Nanobody variants against bacterial hemerythrin

The surface this nanobody covers on its target, a bacterial hemerythrin or one domain of it, takes in the face of a helix, part of another helix, and the neighbouring strands and loops. All structures and outcomes here are computed, so statements about binding describe the quality of a predicted interface and rest on no experiment.

The target sequence is: MTQTPDLDVRELAPAQRHSTIFGTWSALPPGEAFILVNDHDPKPLSYQFAAEHPGEYTWDYQENGPEVWRVKIGKTDKSA

The starting nanobody, 121 residues long, is: EVKLVESGGGLVQPGGSLRLSCAASGRISDIIIMGWYRQTPGKQRDLVAGIVRTGLLLYGDSVKGRFTISRDNTKNTVYLQMNSLKPEDTAVYYCAAWELRYHNRYEPAYWGQGTQVTVSS

Here is the predicted structure of the unmutated complex.
């Protein structure tokens, strides 16, 4: 059974997290996703996605803290 | 600066296997993702497989279940095991790397020279 893979950034230095998340999203094939696992609410990232990639991404909270935050971040599919 | 060197390409029959290698040297501590793209003439490079420094693996749809990406951190080398090869897998395969400080985070910062893989009977 194929499952959405985790991108767990909690062991990364804070300075590495942003580039790792955006790099991973950029590399995703259309229609694919990963689960961001973070130790804080990643809401500021969602604002950046909305500003830079409107209509190109998906954002679905899976776990809302307080200690573990999980967000499914995806790349929208191509036009059918 | 990061240098990527591919090896392991060649000619193989359909159903065969090849293992590509990509050795990284230089300022490798700044690399956050390494992976493989492939390109056929007249087309853009397509993601084949990627590995994020956290261990997350990415695969293009056409290679899922047939190709496996892996990493040997002691050698700073990424491998692509290609099984059940098809004529459609014929392409130049490029190693690619994203770096931490790359302003355009939507593209790899470094590319290898490419290695030809040909699947033909």
């Amino acid at each position: 059974m194929t499952q959405t893979p985790d991108l767990d950034v909690r062991e990364l230095a804070p300075a590495q997290r942003h580039s790792t998340i955006f790099g991973t999203w950029s590399a995703l094939p259309p229609g694919e996703a990963f689960i961001l696992v973070n130790d804080h609410d990643p809401k500021p990232l969602s604002y950046q996605f909305a500003a830079e990639h409107p209509g190109e991404y998906t954002w679905d909270y899976q776990e809302n803290g307080p200690e573990v935050w999980r967000v499914k971040i995806g790349k929208t599919d191509k036009s059918a | 600066e990061v240098k990527l060197v591919e090896s392991g390409g060649g000619l193989v029959q359909p159903g065969g296997s090849l293992r590509l290698s990509c050795a990284a040297s230089g300022r490798i501590s700044d690399i956050i993702i390494m992976g493989w793209y492939r390109q056929t003439p007249g087309k853009q490079r397509d993601l084949v497989a990627g590995i994020v420094r956290t261990g997350l693996l990415l695969y293009g749809d056409s290679v899922k279940g047939r190709f496996t990406i892996s990493r040997d951190n002691t050698k700073n080398t990424v491998y692509l095991q290609m099984n059940s090869l098809k004529p459609e897998d014929t392409a130049v395969y490029y190693c690619a790397a994203w770096e931490l400080r790359y302003h355009n985070r939507y593209e790899p910062a470094y590319w290898g020279q490419g290695t030809q893989v040909t699947v033909s009977s």

Numbering runs sequentially along each chain and follows no antibody scheme. Each design is made from, and compared with, the best so far, which we call the incumbent.

Would you say Leu100Lys pushes the predicted affinity up or down? Neither direction, it seems, and the incumbent stays. In the binder's CDR3, Leu100 rests against target Gln16 and makes a backbone hydrogen bond to target Ser19. Lysine gives up the packing but keeps the bond, which suggests that the leucine side chain contributes little.

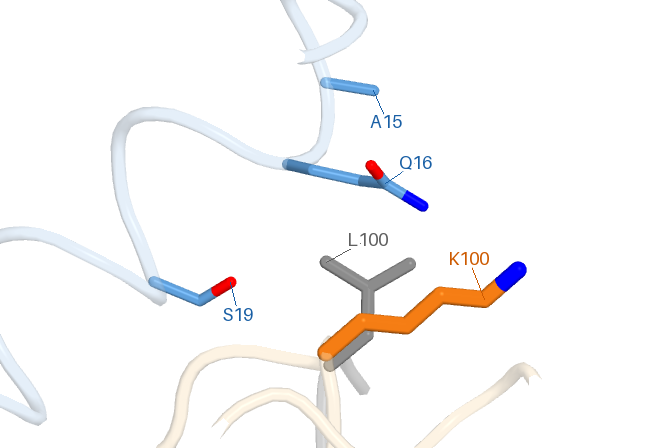
Leu100Lys is shown with the old side chain in gray, the new one in orange, and target Ala15, Gln16 and Ser19 in blue. Dashes in these pictures mark polar contacts in a single prediction; some don't hold up in repeat predictions, and the text doesn't count them.

Does Val52Tyr+Leu56Tyr+Tyr59Trp raise predicted binding? It doesn't; it lowers it sharply. All three positions belong to CDR2. In the incumbent, Val52 lies against target Leu7 and Thr24, Leu56 meets target Pro5 and Leu7, and Tyr59 grazes target Pro29. With larger aromatic side chains at all three, the binder has no reliable placement. Crowding around target Leu7 is plausible, but we cannot blame any one mutation.

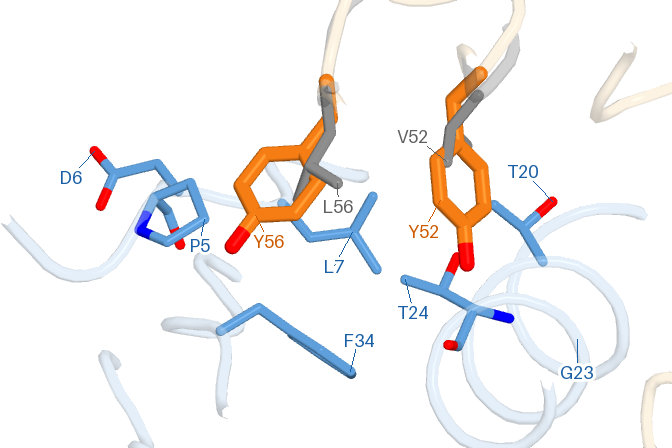
Leu56Tyr and Val52Tyr are laid onto the incumbent's pose, near target Pro5, Leu7, Thr24 and Phe34.

Does the Leu56Met design lose affinity for the target? No, it is predicted to gain affinity, and it becomes the incumbent. Methionine keeps leucine's contacts with target Pro5 and Leu7 and also reaches Thr24 and Phe34. Its longer, flexible, unbranched side chain probably fits this largely nonpolar patch more fully. The gain comes even though binder Leu58 eases away from target Ala27, and binder Tyr106 loses its packing against target Ser26.

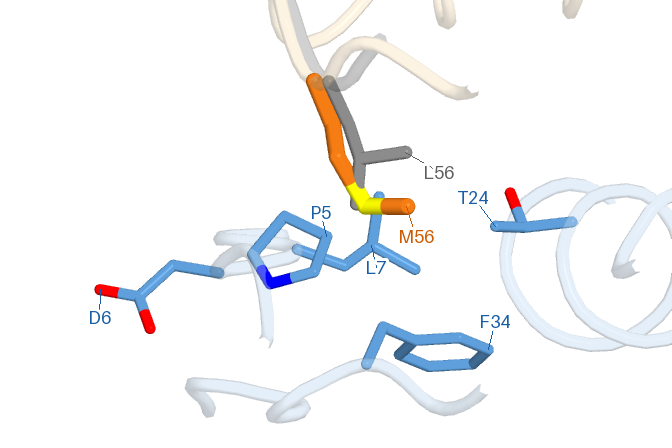
Leu56Met is shown among target Pro5, Leu7, Thr24 and Phe34.

Does Met56Val retain, exceed or fall short of the incumbent's predicted binding? It falls far short. Where methionine spans the target from Pro5 to Phe34, valine leaves the complex without a dependable arrangement. Valine is hydrophobic too, but it is short and branches next to the backbone, so reach and shape seem to matter here.

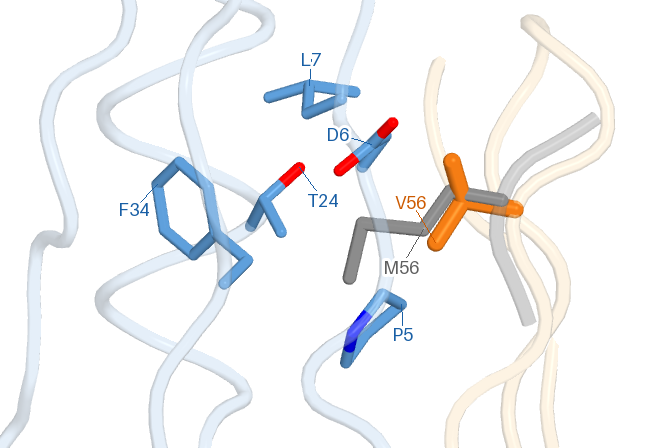
Met56Val appears beside target Pro5, Leu7, Thr24 and Phe34.

Where does Ile33Thr+Leu58Ile+Arg105Ser land relative to the incumbent? Far below it in predicted binding. Beforehand, Ile33 in CDR1 covers target Gly23 and Thr24, Leu58 in CDR2 skims target Ala27 and Leu28, and Arg105 in CDR3 leans on target Phe22 while forming a salt bridge with Glu52. Afterward, no trustworthy binding mode emerges. Threonine offers less nonpolar surface and serine cannot make the salt bridge; either could hurt, but this design does not separate the three mutations.

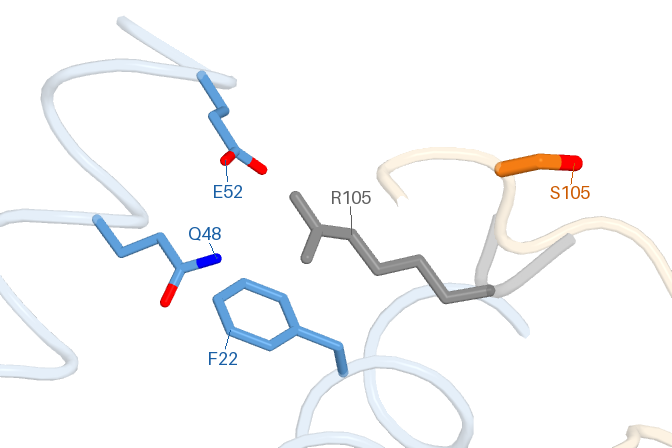
Arg105Ser is overlaid on the incumbent's pose, with target Phe22, Gln48 and Glu52.

How does Arg53Ser change the expected affinity? It probably leaves it unchanged, so the incumbent stands. Arginine at this CDR2 position presses against target Leu12, which serine only brushes. Elsewhere, binder Tyr106 regains its packing with target Ser26. The positive charge at position 53 appears dispensable.

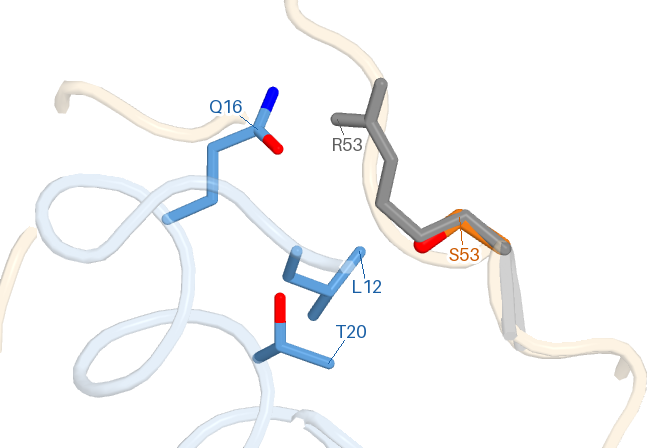
Arg53Ser is drawn with target Leu12, Gln16 and Thr20.

In your view, does Thr54Ser move the computed affinity up or down? Down, and by a lot. Thr54 in CDR2 nestles against target Leu7 and Leu12, whereas the serine design cannot be positioned with confidence. Serine keeps the hydroxyl and lacks only a methyl group, so that methyl probably fills space by the two leucines or helps hold the loop's shape.

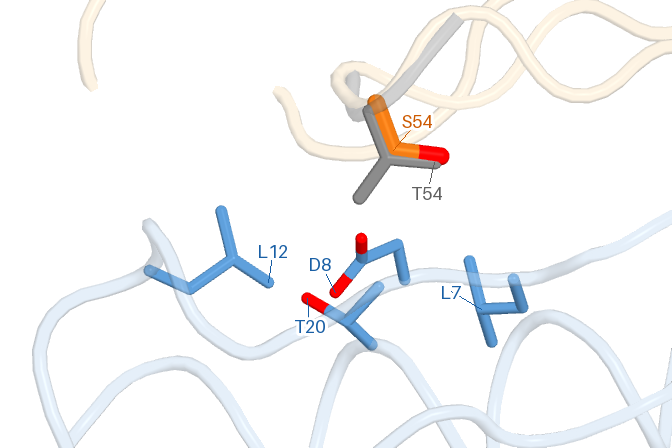
Thr54Ser is shown near target Leu7, Asp8, Leu12 and Thr20.

Can you say whether Thr54Met raises predicted binding? It doesn't; it lowers it severely. Threonine's contacts with target Leu7 and Leu12 again give way to an uncertain pose. Since a smaller and a longer side chain both fare badly, the site seems to need threonine's compact, branched shape.

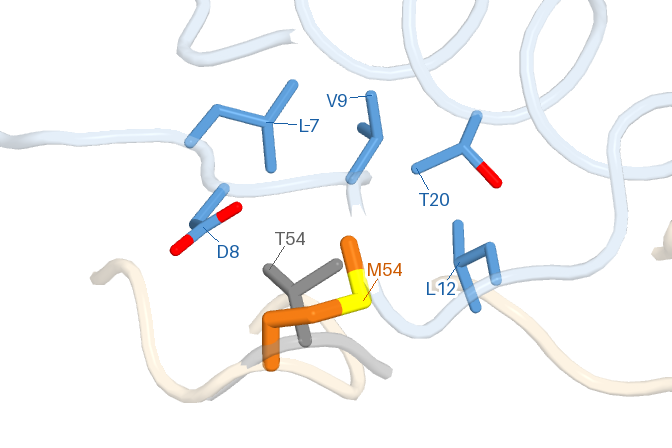
Thr54Met is pictured with target Leu7, Val9, Leu12 and Thr20.

Does the Val52Gly design lose affinity? Yes, a great deal is predicted to be lost. The incumbent's Val52 sits against target Leu7, and with glycine there is no convincing placement of the binder. Removing the side chain may leave a hydrophobic gap, and glycine may also loosen CDR2.

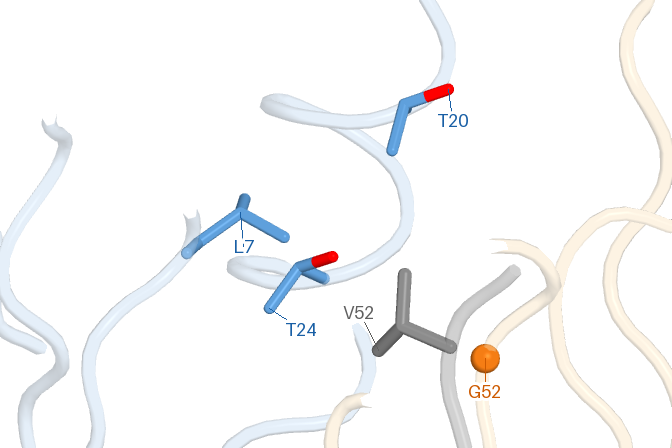
Val52Gly is shown next to target Leu7, Thr20 and Thr24.

Will Met56Tyr match, exceed or fall short of the incumbent's modelled binding? It falls short. Tyrosine touches target Pro5, Leu7, Thr24 and Phe34, just as methionine does. Elsewhere, binder Arg53 gains a hydrogen bond to target Gln16, but binder Ile33 and framework Leu47 lose their packing with target Thr24 and Pro29, respectively. The rigid ring may fit only by shifting the rest of the binder.

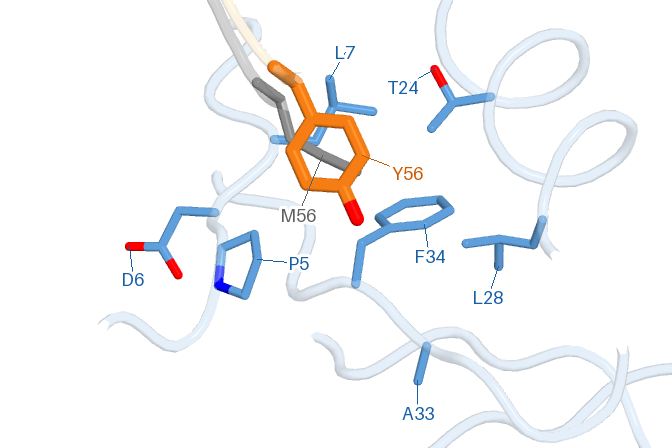
Met56Tyr appears among target Pro5, Leu7, Thr24, Leu28 and Phe34.

Where would you place Met56Arg relative to the incumbent? Far below it, by prediction. Methionine's packing is replaced by a complex too uncertain to read. Arginine has length and flexibility, but it would bring a charge up to target Leu7 and Phe34, where shedding water is likely to be costly.

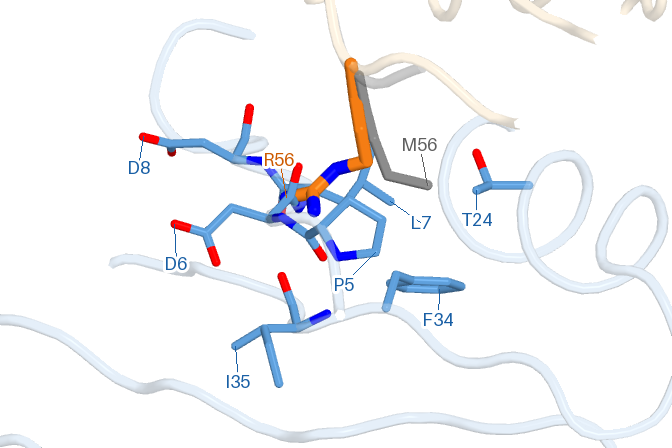
Met56Arg is laid onto the incumbent's pose, beside target Pro5, Leu7, Thr24 and Phe34.

What does Arg53Ile do to the predicted affinity? It probably raises it, and this design becomes the incumbent, with Met56 carried along. Both side chains lie against target Leu12, and binder Tyr102 loses its packing with target His18, so the contacts alone do not explain the gain. One reading is that isoleucine offers leucine a better nonpolar partner than either charged arginine or small, polar serine.

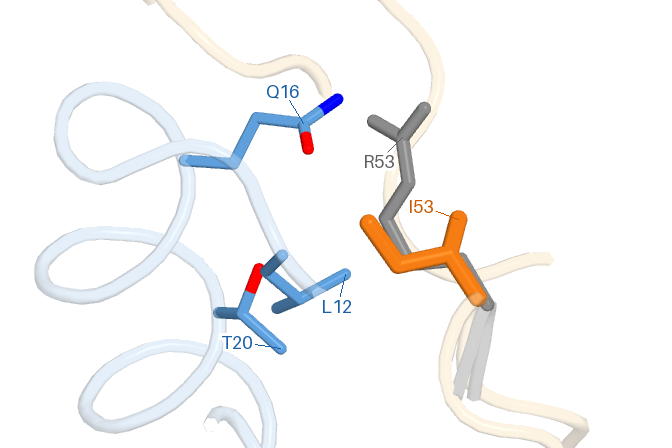
Arg53Ile is drawn beside target Leu12, Gln16 and Thr20.

Which way do you think Ile33Val+Met56Leu+Tyr106Gly pushes the computed affinity? Down. Binder Val33 keeps target Gly23 but lets go of Thr24, and binder Leu56 no longer reaches target Thr24 or Phe34. In CDR3, Tyr106 lies against target Phe22, with a hydrogen bond to Glu52 and a backbone hydrogen bond to Ser26; glycine merely grazes Ser26. Nearby packing also shifts, with binder Val52 trading target Leu7 for Thr24. Each mutation trims a contacting side chain, and the earlier comparison of leucine with methionine makes position 56 a likely contributor.

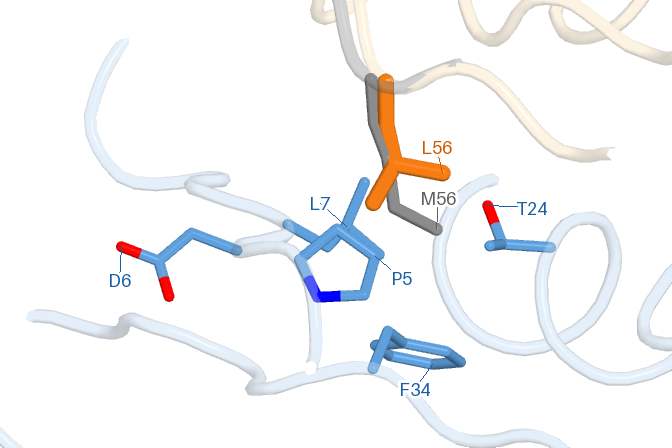
Met56Leu is shown with target Pro5, Leu7, Thr24 and Phe34.

With Ile53 and Met56 in the binder, does Leu100Lys raise predicted binding? It doesn't; the prediction is flat, and the incumbent stays. As before, the contact with target Gln16 goes and the backbone hydrogen bond to target Ser19 survives. The exchange thus looks neutral in both backgrounds.

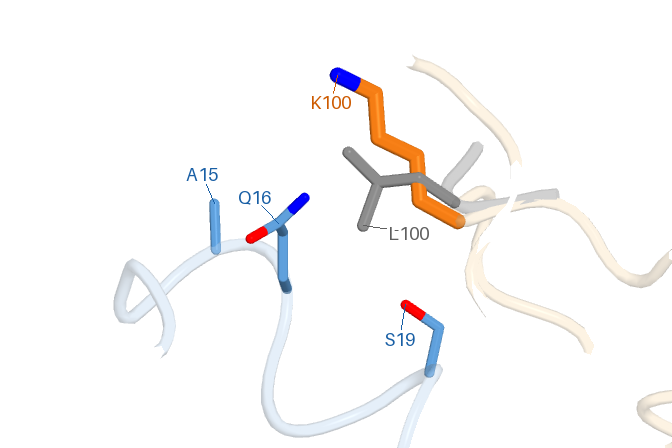
Leu100Lys appears near target Ala15, Gln16 and Ser19.

Does the Val52Ser design give up affinity? Yes, the predicted loss is large. Valine packs against target Leu7, whereas serine makes only glancing contact with Leu7 and Thr24, and Trp98 in CDR3 loses its packing with target Gly23. Together with the glycine result, this suggests that position 52 needs nonpolar bulk that a hydroxyl cannot supply.

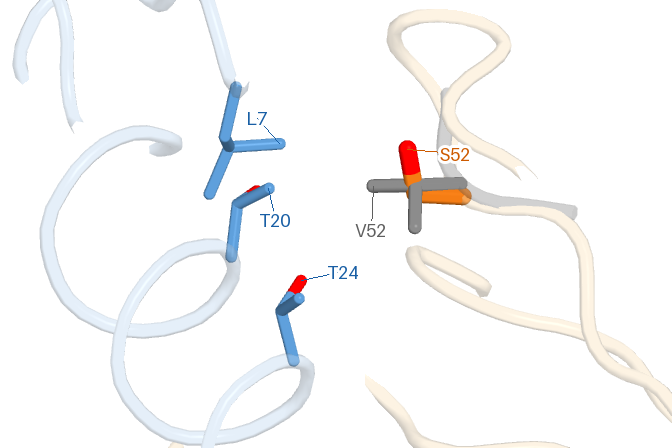
Val52Ser is pictured with target Leu7, Thr20 and Thr24.

Does Leu100Lys+His103Tyr+Tyr106Gly retain, exceed or fall short of the incumbent's predicted binding? It exceeds it, and all three CDR3 mutations pass into the new incumbent. His103 has no lasting contact with the target, but Tyr103 hydrogen-bonds to target His18 and lies against His18, Ser19 and Phe22. Meanwhile, Lys100 only brushes target Ser19, Gly106 gives up tyrosine's contacts, and binder Ile33 and Trp98 both lose their packing with target Gly23.

The loop in effect moves an aromatic contact with target Phe22 from position 106 to position 103. Tyrosine's broad ring and hydroxyl suit this mix of aromatic and polar neighbours, but no design isolates His103Tyr, so the credit belongs to the combination.

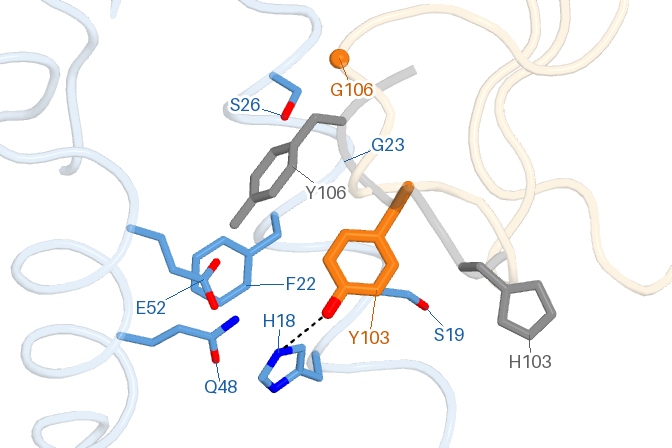
Tyr106Gly and His103Tyr are shown with target His18, Ser19, Phe22, Ser26 and Glu52.

Where does Met56Leu+Arg101Gly+Asn104Pro land against the incumbent? Below it in modelled binding. Met56 here touches target Pro5, Asp6, Leu7, Thr24 and Phe34, of which leucine keeps only Pro5 and Leu7. In CDR3, Gly101 gains a backbone hydrogen bond to target Ser19 where arginine has no stable contact, and Pro104 loses asparagine's faint touch on target Glu52. Binder Ile33 regains target Gly23, while binder Trp98 loses target Ser26. The shorter reach at position 56 fits the earlier results, though glycine and proline could also alter the shape of CDR3.

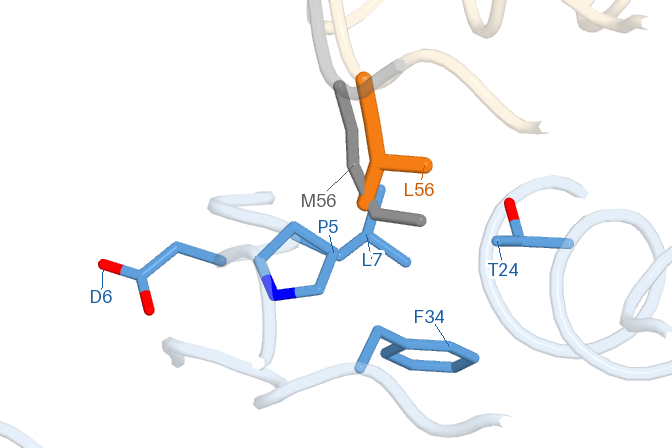
Met56Leu is drawn among target Pro5, Asp6, Leu7, Thr24 and Phe34.

The best design of the series is therefore Arg53Ile+Leu56Met+Leu100Lys+His103Tyr+Tyr106Gly, which ranks far above the start in predicted binding and has a confidently modelled interface.

Its sequence is: EVKLVESGGGLVQPGGSLRLSCAASGRISDIIIMGWYRQTPGKQRDLVAGIVITGMLLYGDSVKGRFTISRDNTKNTVYLQMNSLKPEDTAVYYCAAWEKRYYNRGEPAYWGQGTQVTVSS

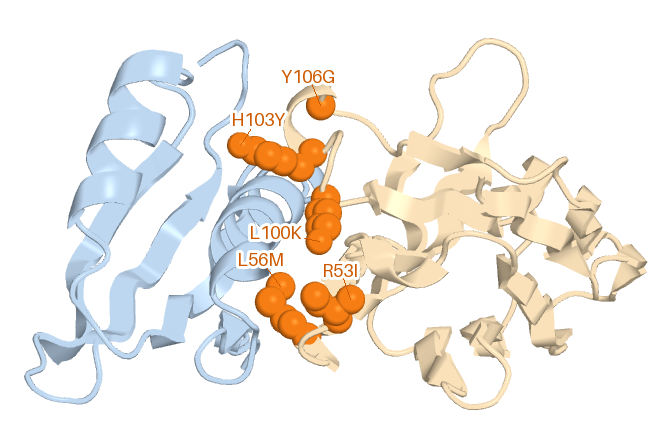
The whole final complex is shown with the target in pale blue, the binder in pale orange, and the side chains that differ from the start as orange spheres.

So what does this target want from a binder? The predictions favor a closely fitted, mostly nonpolar CDR2: valine at 52 against target Leu7, isoleucine at 53 against Leu12, threonine at 54 against both, and a long, flexible, uncharged methionine at 56 reaching Pro5, Leu7, Thr24 and Phe34. In CDR3 they favor tyrosine at 103 against target His18, Ser19 and Phe22, at least in company with binder Lys100 and Gly106. Binder Ile32, Ile33 and Trp98 cover more of that helix, while framework Leu47 meets target Pro29 and framework Lys64 forms a salt bridge with target Glu32, though none of these is tested alone.

Binder position 100 accepts leucine or lysine about equally. The predictions argue against shrinking Val52 to glycine or serine, exchanging Thr54 for serine or methionine, and putting a short, aromatic or positively charged side chain in place of Met56.